A helical minibinder against yeast serine/threonine dehydratase

The starting design is an 87-residue minibinder that rests its second and third helices on CHA1, the catabolic L-serine/threonine dehydratase of Saccharomyces cerevisiae. All structures and effects on binding are computed, and none has been tested by experiment.

Target sequence: SIVYNKTPLLRQFFPGKASAQFFLKYECLQPSGSFKSRGIGNLIMKSAIRIQKDGKRSPQVFASSGGNAGFAAATACQRLSLPCTVVVPTATKKRMVDKIRNTGAQVIVSGAYWKEADTFLKTNVMNKIDSQVIEPIYVHPFDNPDIWEGHSSMIDEIVQDLKSQHISVNKVKGIVCSVGGGGLYNGIIQGLERYGLADRIPIVGVETNGCHVFNTSLKIGQPVQFKKITSIATSLGTAVISNQTFEYARKYNTRSVVIEDKDVIETCLKYTHQFNMVIEPACGAALHLGYNTKILENALGSKLAADDIVIIIACGGSSNTIKDLEEALDSMRKKDTPVIEVADNFIFPEKNIVNLKSA

Starting design: SDPEVQKRIDEFRKRVEEVWKKAQELFDKGNTEEALEILFDLYIEIMKFWEETGDLRFLDIAFEVLERILKLEEEAREKALEEWEKR

Modelled complex:
Amino acid sequence: SIVYNKTPLLRQFFPGKASAQFFLKYECLQPSGSFKSRGIGNLIMKSAIRIQKDGKRSPQVFASSGGNAGFAAATACQRLSLPCTVVVPTATKKRMVDKIRNTGAQVIVSGAYWKEADTFLKTNVMNKIDSQVIEPIYVHPFDNPDIWEGHSSMIDEIVQDLKSQHISVNKVKGIVCSVGGGGLYNGIIQGLERYGLADRIPIVGVETNGCHVFNTSLKIGQPVQFKKITSIATSLGTAVISNQTFEYARKYNTRSVVIEDKDVIETCLKYTHQFNMVIEPACGAALHLGYNTKILENALGSKLAADDIVIIIACGGSSNTIKDLEEALDSMRKKDTPVIEVADNFIFPEKNIVNLKSA
Amino acid sequence: SDPEVQKRIDEFRKRVEEVWKKAQELFDKGNTEEALEILFDLYIEIMKFWEETGDLRFLDIAFEVLERILKLEEEAREKALEEWEKR
Repeated sequence: SIVYNKTPLLRQFFPGKASAQFFLKYECLQPSGSFKSRGIGNLIMKSAIRIQKDGKRSPQVFASSGGNAGFAAATACQRLSLPCTVVVPTATKKRMVDKIRNTGAQVIVSGAYWKEADTFLKTNVMNKIDSQVIEPIYVHPFDNPDIWEGHSSMIDEIVQDLKSQHISVNKVKGIVCSVGGGGLYNGIIQGLERYGLADRIPIVGVETNGCHVFNTSLKIGQPVQFKKITSIATSLGTAVISNQTFEYARKYNTRSVVIEDKDVIETCLKYTHQFNMVIEPACGAALHLGYNTKILENALGSKLAADDIVIIIACGGSSNTIKDLEEALDSMRKKDTPVIEVADNFIFPEKNIVNLKSA
Repeated sequence: SDPEVQKRIDEFRKRVEEVWKKAQELFDKGNTEEALEILFDLYIEIMKFWEETGDLRFLDIAFEVLERILKLEEEAREKALEEWEKR
């Protein structure tokens, strides 16, 4: 595609005892450094075409994410020569603000967290454009069908790469992906559906403790909303999942795993040391299962044979440096707090609204 | 309307059809990446004239090219799926 790359599917050898064949889908090689290029690029292209067909106004793109979604929107717009404005929360790191600005996008800093930045974008930026000449394209970080469609293209590539490598898809015993708002997961499901594989290949959805909305929603049997997000994996740090994500997880053979922040950061640093690639905690959460196949086997409910294949989506991300990860790990080691019993952090939709506490 | 701008509009509309025909020939021969590249190069060239002039007719033409790019990408995926279903 003109807004995203075909990425490699390559054998990954993790140090230690071999138990299965791991293949990584290298979404870190996307133009924006993450899988977000696929879905957000697709949304922008399709929206621009619809705007041109419906009227005499030019498109402008608006996003409210200081992370991979905002950067993907800005990168796609740089590629397509479209105007882009990104509103980011006040806590957004300067490095990320600079990366978004360097694409040529306008960056506005407003709001303490995503929802406030999003509200400011809609009420103070988009609502005040000259609507006689400009038609806005709003980029949601994950909850849009055009985004899922774009993400699903990675499954087309995986199927083609398995065929070209003479690997039977029947050898694939699982796909591991991290889950934030569910956009990546939805795309993977839709791709698998296209090939008749969604009932056959289980997905292991990985989250970090403190932003494990998907896991909690599945345990309770209803979509939940967290009052507070406490995980360092900011790319997974949404208070809700897509309703579509919950529906797919109920329909298909999806498993849920929650990893502690410390373990994820150690995995990120280990992976960087061993393979010379910087990854962010969201990506590290999925890769952790490559280093810890017993966790993976427990989630799948079976032992993996030596010739079984597991695909891990290396979702990418560009929100942190090695220094950021080392500082976070060091900060965690210096906090000698009592073990806090995990409480469910959720808000039931519509009829069961409760105050949630972080675990 | 400005005769020089209208001349350039007419030239681009003709080029879109010429490049589209070439892109379809490349696509039919299996050269999908090259087909998309020549369409994208044309898209960007037209977008530069939109940015310079502010004339929406350039934007219209550019997005017609963008739509053809998406159609070729969809056809490539459909062909891959058809091959999969024959397995």

The binder's third helix lays F63, L66 and L70 along a hydrophobic patch around target M45, A48 and I49. Farther along, binder W84 sits among target V159, V169, Y195 and L197. From the second helix, F40 and Y43 reach target R79 and L80. Each variant is compared with its parent, the best design so far.

The first variant carries L81→V in the third helix, where leucine lies against target R194 and Y195. It is a better predicted binder and becomes the parent. Valine touches the same two residues, while binder E73 loses a hydrogen bond to the backbone of target I2, so the contacts do not explain the gain.

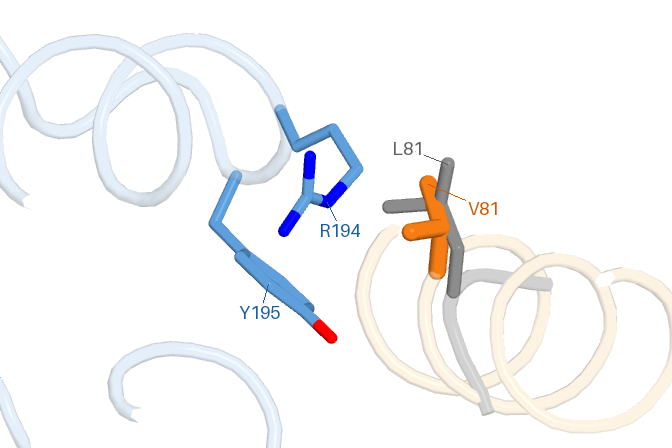
L81→V beside target R194 and Y195, with the old side chain gray, the new one orange and target residues blue. Each close-up shows one of several predicted models, with close polar atoms joined by dashes; the description keeps to bonds found in a majority of the models.

The next variant pairs I44→L, at a second-helix position grazing target R79 and S81, with V81→Y, beside target R194 and Y195. Predicted binding is about the same, and the parent stays. L44 remains peripheral. Y81 keeps contact with target Y195 and adds a backbone hydrogen bond, but leaves R194. New hydrogen bonds elsewhere may be offset by losses, including the salt bridge from binder R77 to target D156.

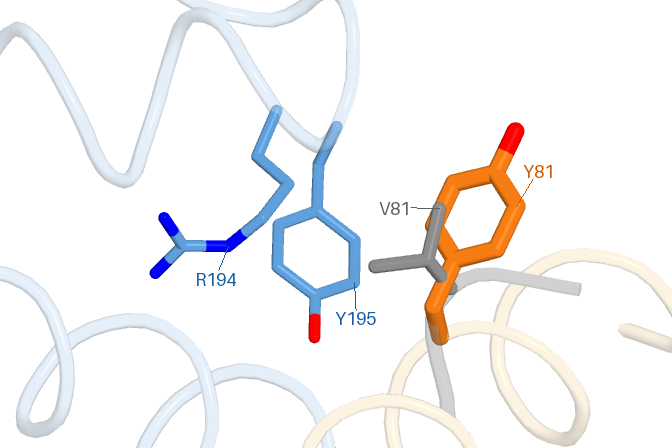
V81→Y beside target R194 and Y195.

D60→E, F63→E and L66→V come together in the third helix. D60 only brushes target Q52, whereas F63 nestles among target A48, Q52, P59 and L82, and L66 covers target M45 and I49. By the model, this variant is far less likely to bind, and it is dropped. Its placement is too uncertain for contacts to be read. Putting a charge on a hydrophobic patch while shrinking a neighboring side chain is a plausible cause, though no substitution is tested alone.

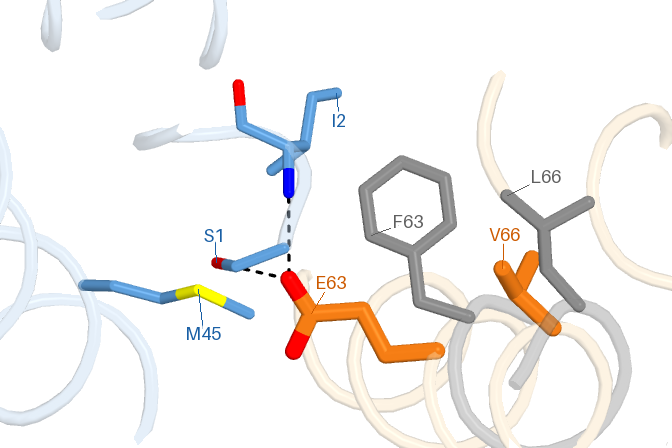
F63→E and L66→V, with the old binder laid onto the new pose, near target S1, I2 and M45.

Another variant combines I44→L, L56→M and V81→L. I44 skims target R79 and S81, L56 touches target K56, and V81 meets target R194 and Y195. The result is a slightly better predicted binder, and all three substitutions are carried forward. Positions 44 and 81 keep their partners, while the flexible methionine reaches target R57 as well as K56. That wider contact may help, but the gain belongs to the set.

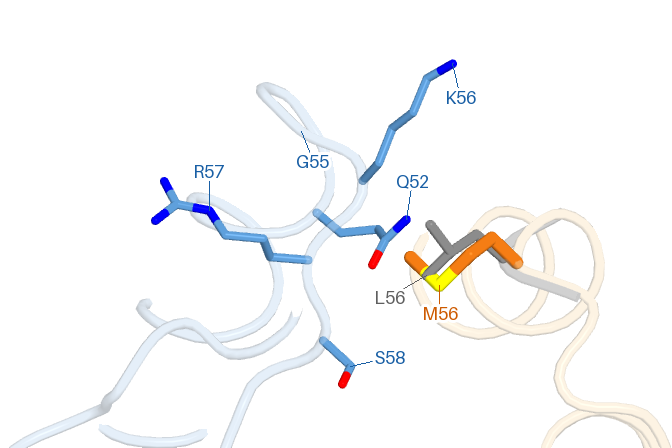
L56→M near target G55, K56, R57 and S58.

In this parent, M56 lies along target K56 and R57, and D60 hydrogen-bonds to target Q52. With M56→L and D60→R, the design is about as likely to bind, by the model, and neither is kept. Leucine loses target R57, and arginine bonds to the backbone of Q52. Elsewhere two hydrogen bonds form and a salt bridge disappears, perhaps an even exchange.

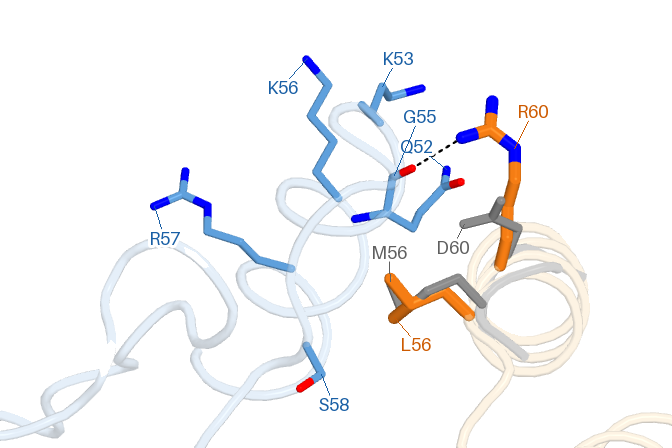
M56→L and D60→R near target Q52, K56 and R57.

V16→L and E83→A next accompany M56→L. V16, in the first helix, has no steady target contact, E83 grazes target K163, and M56 touches target K56 and R57. The variant is neither a better nor a poorer predicted binder, so the parent stands. L56 retains only target K56, while L16 and A83 are as little engaged as their predecessors, which may explain the tolerance.

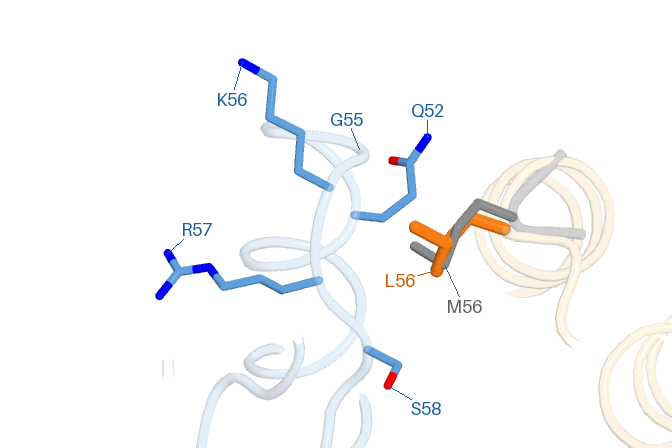
M56→L near target Q52, K56, R57 and S58.

M56→L is then paired with L59→M, replacing the methionine on target K56 and R57 and a leucine resting on target Q52 and S58. This is a poorer predicted binder and is set aside. L56 loses target R57, M59 shifts to target S58 and P59, and binder E67 loses its salt bridge to target K53. Since leucine at 56 appeared in two neutral variants, suspicion falls on position 59, where the branched side chain may fit better.

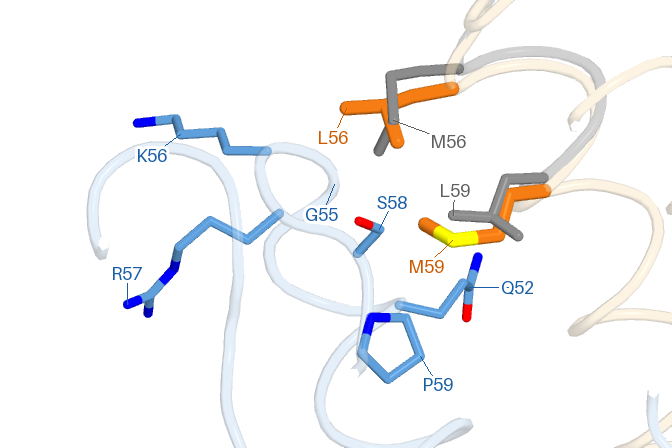
M56→L and L59→M near target Q52, K56, S58 and P59.

The same M56→L substitution next joins I69→L and K79→M. I69 touches target I2, and K79 has no lasting partner on the target. The model finds binding less likely, and the parent is retained. L56 spans target K56 to S58, L69 still meets I2, and M79 stays unengaged. However, binder M47, E67 and L70 lose contacts with target S81, K53 and K46, respectively. A changed shape at 69 might shift the packing, but its effect is not isolated.

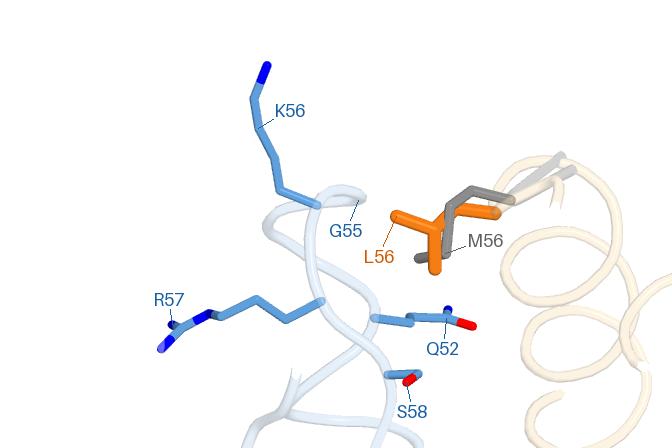
M56→L beside target K56, R57 and S58.

V16→I, D60→R and A80→V alter, in turn, a residue without steady target contact, one hydrogen-bonded to target Q52, and one just reaching target Y195. Slightly more likely to bind by the model, this variant becomes the parent. I16 stays off the interface and R60 only skims target Q52 and G55, but V80 settles against target Q160 and Y195. Binder R77 gains a hydrogen bond to target Y4, while salt bridges to target D156 and K53 are lost. Valine plausibly fills space that alanine left open, although the three substitutions share the credit.

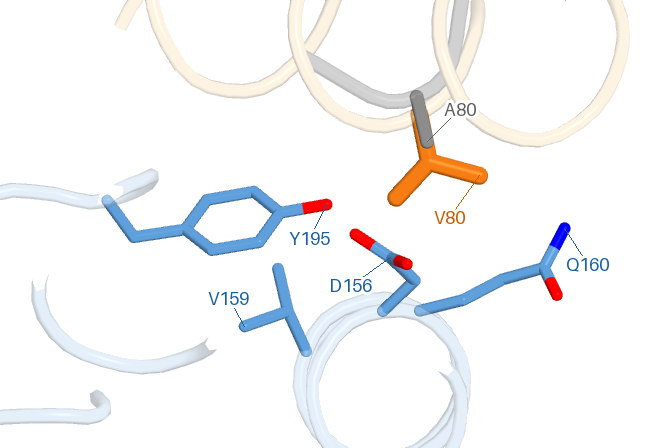
A80→V among target D156, V159, Q160 and Y195.

M56→L is now made alone, again at the contact with target K56 and R57. Predicted binding is essentially unchanged, and methionine stays. Leucine only brushes the target loop from G55 to S58, suggesting that a close fit here matters little.

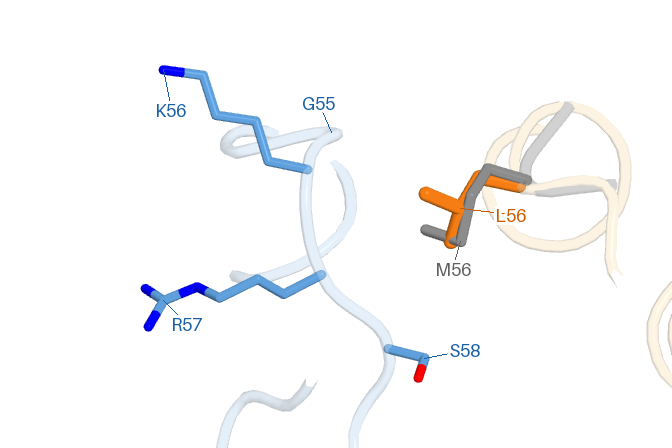
M56→L beside target G55, K56, R57 and S58.

A further variant combines I16→V, off the interface, M56→L, at that loop, and L70→M, where leucine covers target M45, K46 and I49. It is a comparable predicted binder and is not adopted. L56 touches only target K56, and M70 keeps all three partners. Binder E74 loses a salt bridge to target K46 but also an unfavorable approach to target E149, changes that may cancel.

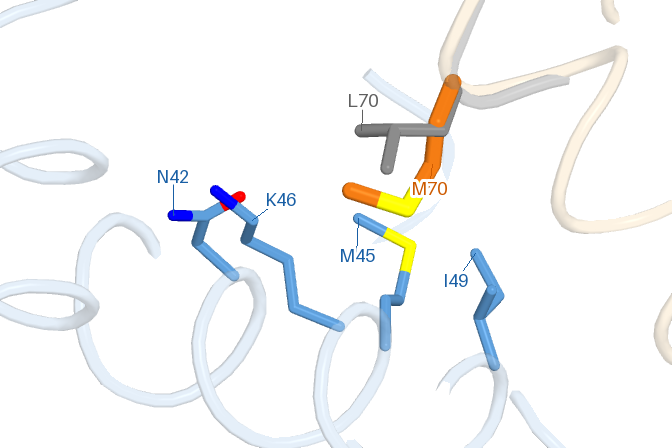
L70→M among target N42, M45, K46 and I49.

With the same I16→V and M56→L, L70→F places a ring where leucine meets target M45, K46 and I49. The model rates binding about equally likely, leaving the parent in place. Phenylalanine touches the same three residues, so this patch appears to accept hydrophobic side chains of several shapes.

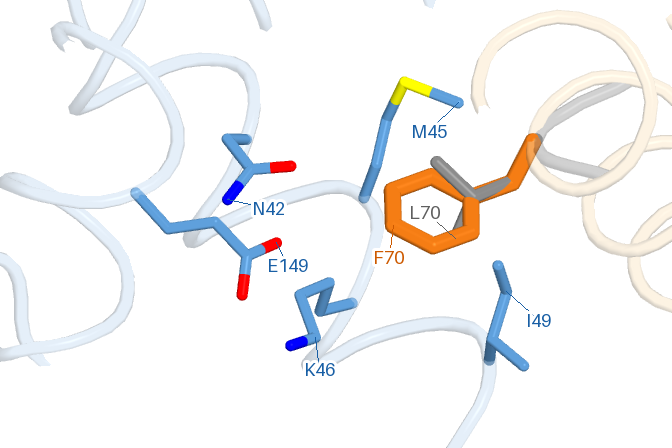
L70→F near target M45, K46, I49 and E149.

I16→L, M56→L and E83→A are applied together. I16 lacks a steady target partner, M56 meets target K56 and R57, and E83 in this parent forms a salt bridge with target K163. Predicted binding holds level, and the parent remains. L16 stays unengaged, L56 keeps target K56, and A83 hardly reaches K163. The salt bridge seems dispensable, as is common for charge pairs exposed to water.

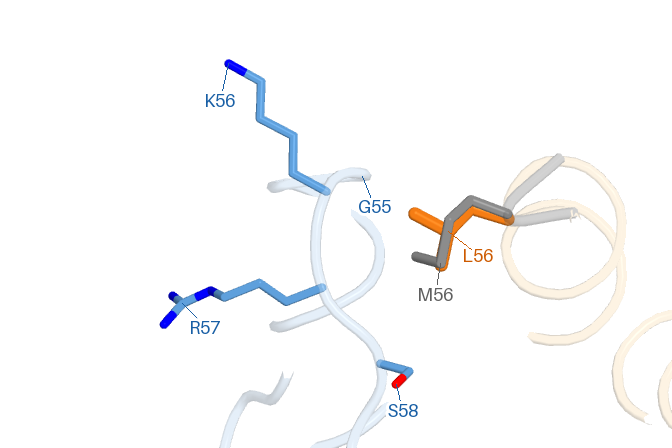
M56→L near target G55, K56, R57 and S58.

F40→L, M56→D and W84→I span the interface. F40 lies against target I2 and R79, and M56 against target K56 and R57. W84 contacts target V159, V169, Y195 and L197 and hydrogen-bonds to the Y195 backbone. The variant is a poorer predicted binder and is discarded. L40 keeps its partners, but D56 scarcely touches target K56. I84 meets target V159, K163 and Y195, giving up V169, L197 and the hydrogen bond. Losing tryptophan's broad ring and its NH donor is a likely cause, though the other substitutions may contribute.

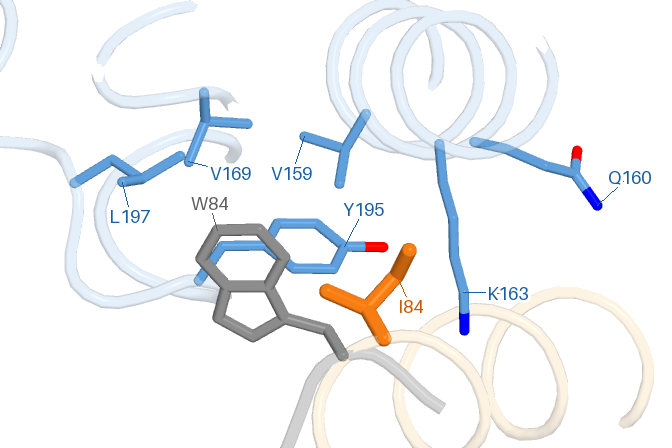
W84→I among target V159, K163, V169, Y195 and L197.

The best design overall carries V16→I, I44→L, L56→M, D60→R and A80→V, with position 81 back at leucine. It is a far better predicted binder than the start, and its interface is modeled with confidence.

Final design: SDPEVQKRIDEFRKRIEEVWKKAQELFDKGNTEEALEILFDLYLEIMKFWEETGDMRFLRIAFEVLERILKLEEEAREKVLEEWEKR

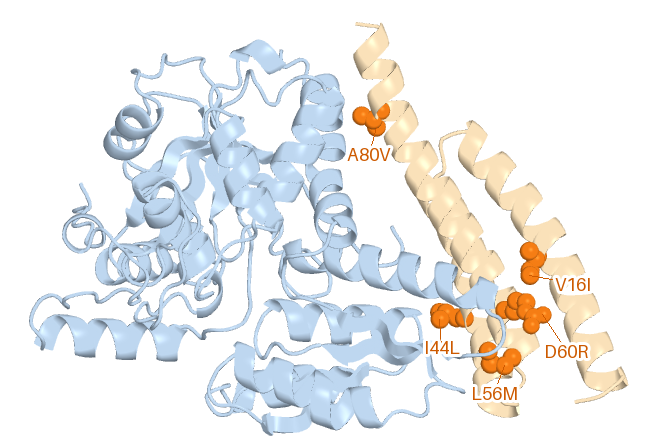
The final complex, with the target pale blue, the binder pale orange and side chains that differ from the start as orange spheres.

Against this target, the predictions favor a long helix joining two hydrophobic patches. At the first, binder F63, L66 and L70 cover the surface around target M45, A48 and I49, with methionine or phenylalanine also tolerated at 70. At the second, binder W84 supplies a large ring and a hydrogen bond to target Y195, supported by valine at 80 and leucine or valine at 81. Binder F40, Y43 and E73 add contacts with target R79, L80 and the N-terminus. Binder position 56 accepts leucine or methionine, and positions 16 and 83 appear permissive. Binder L59 and I69 are best kept, since even conservative replacements occur in poorer predicted binders. The changes most worth avoiding, though seen only in combinations, are a charge at 63, a smaller side chain at 66 and the loss of tryptophan at 84.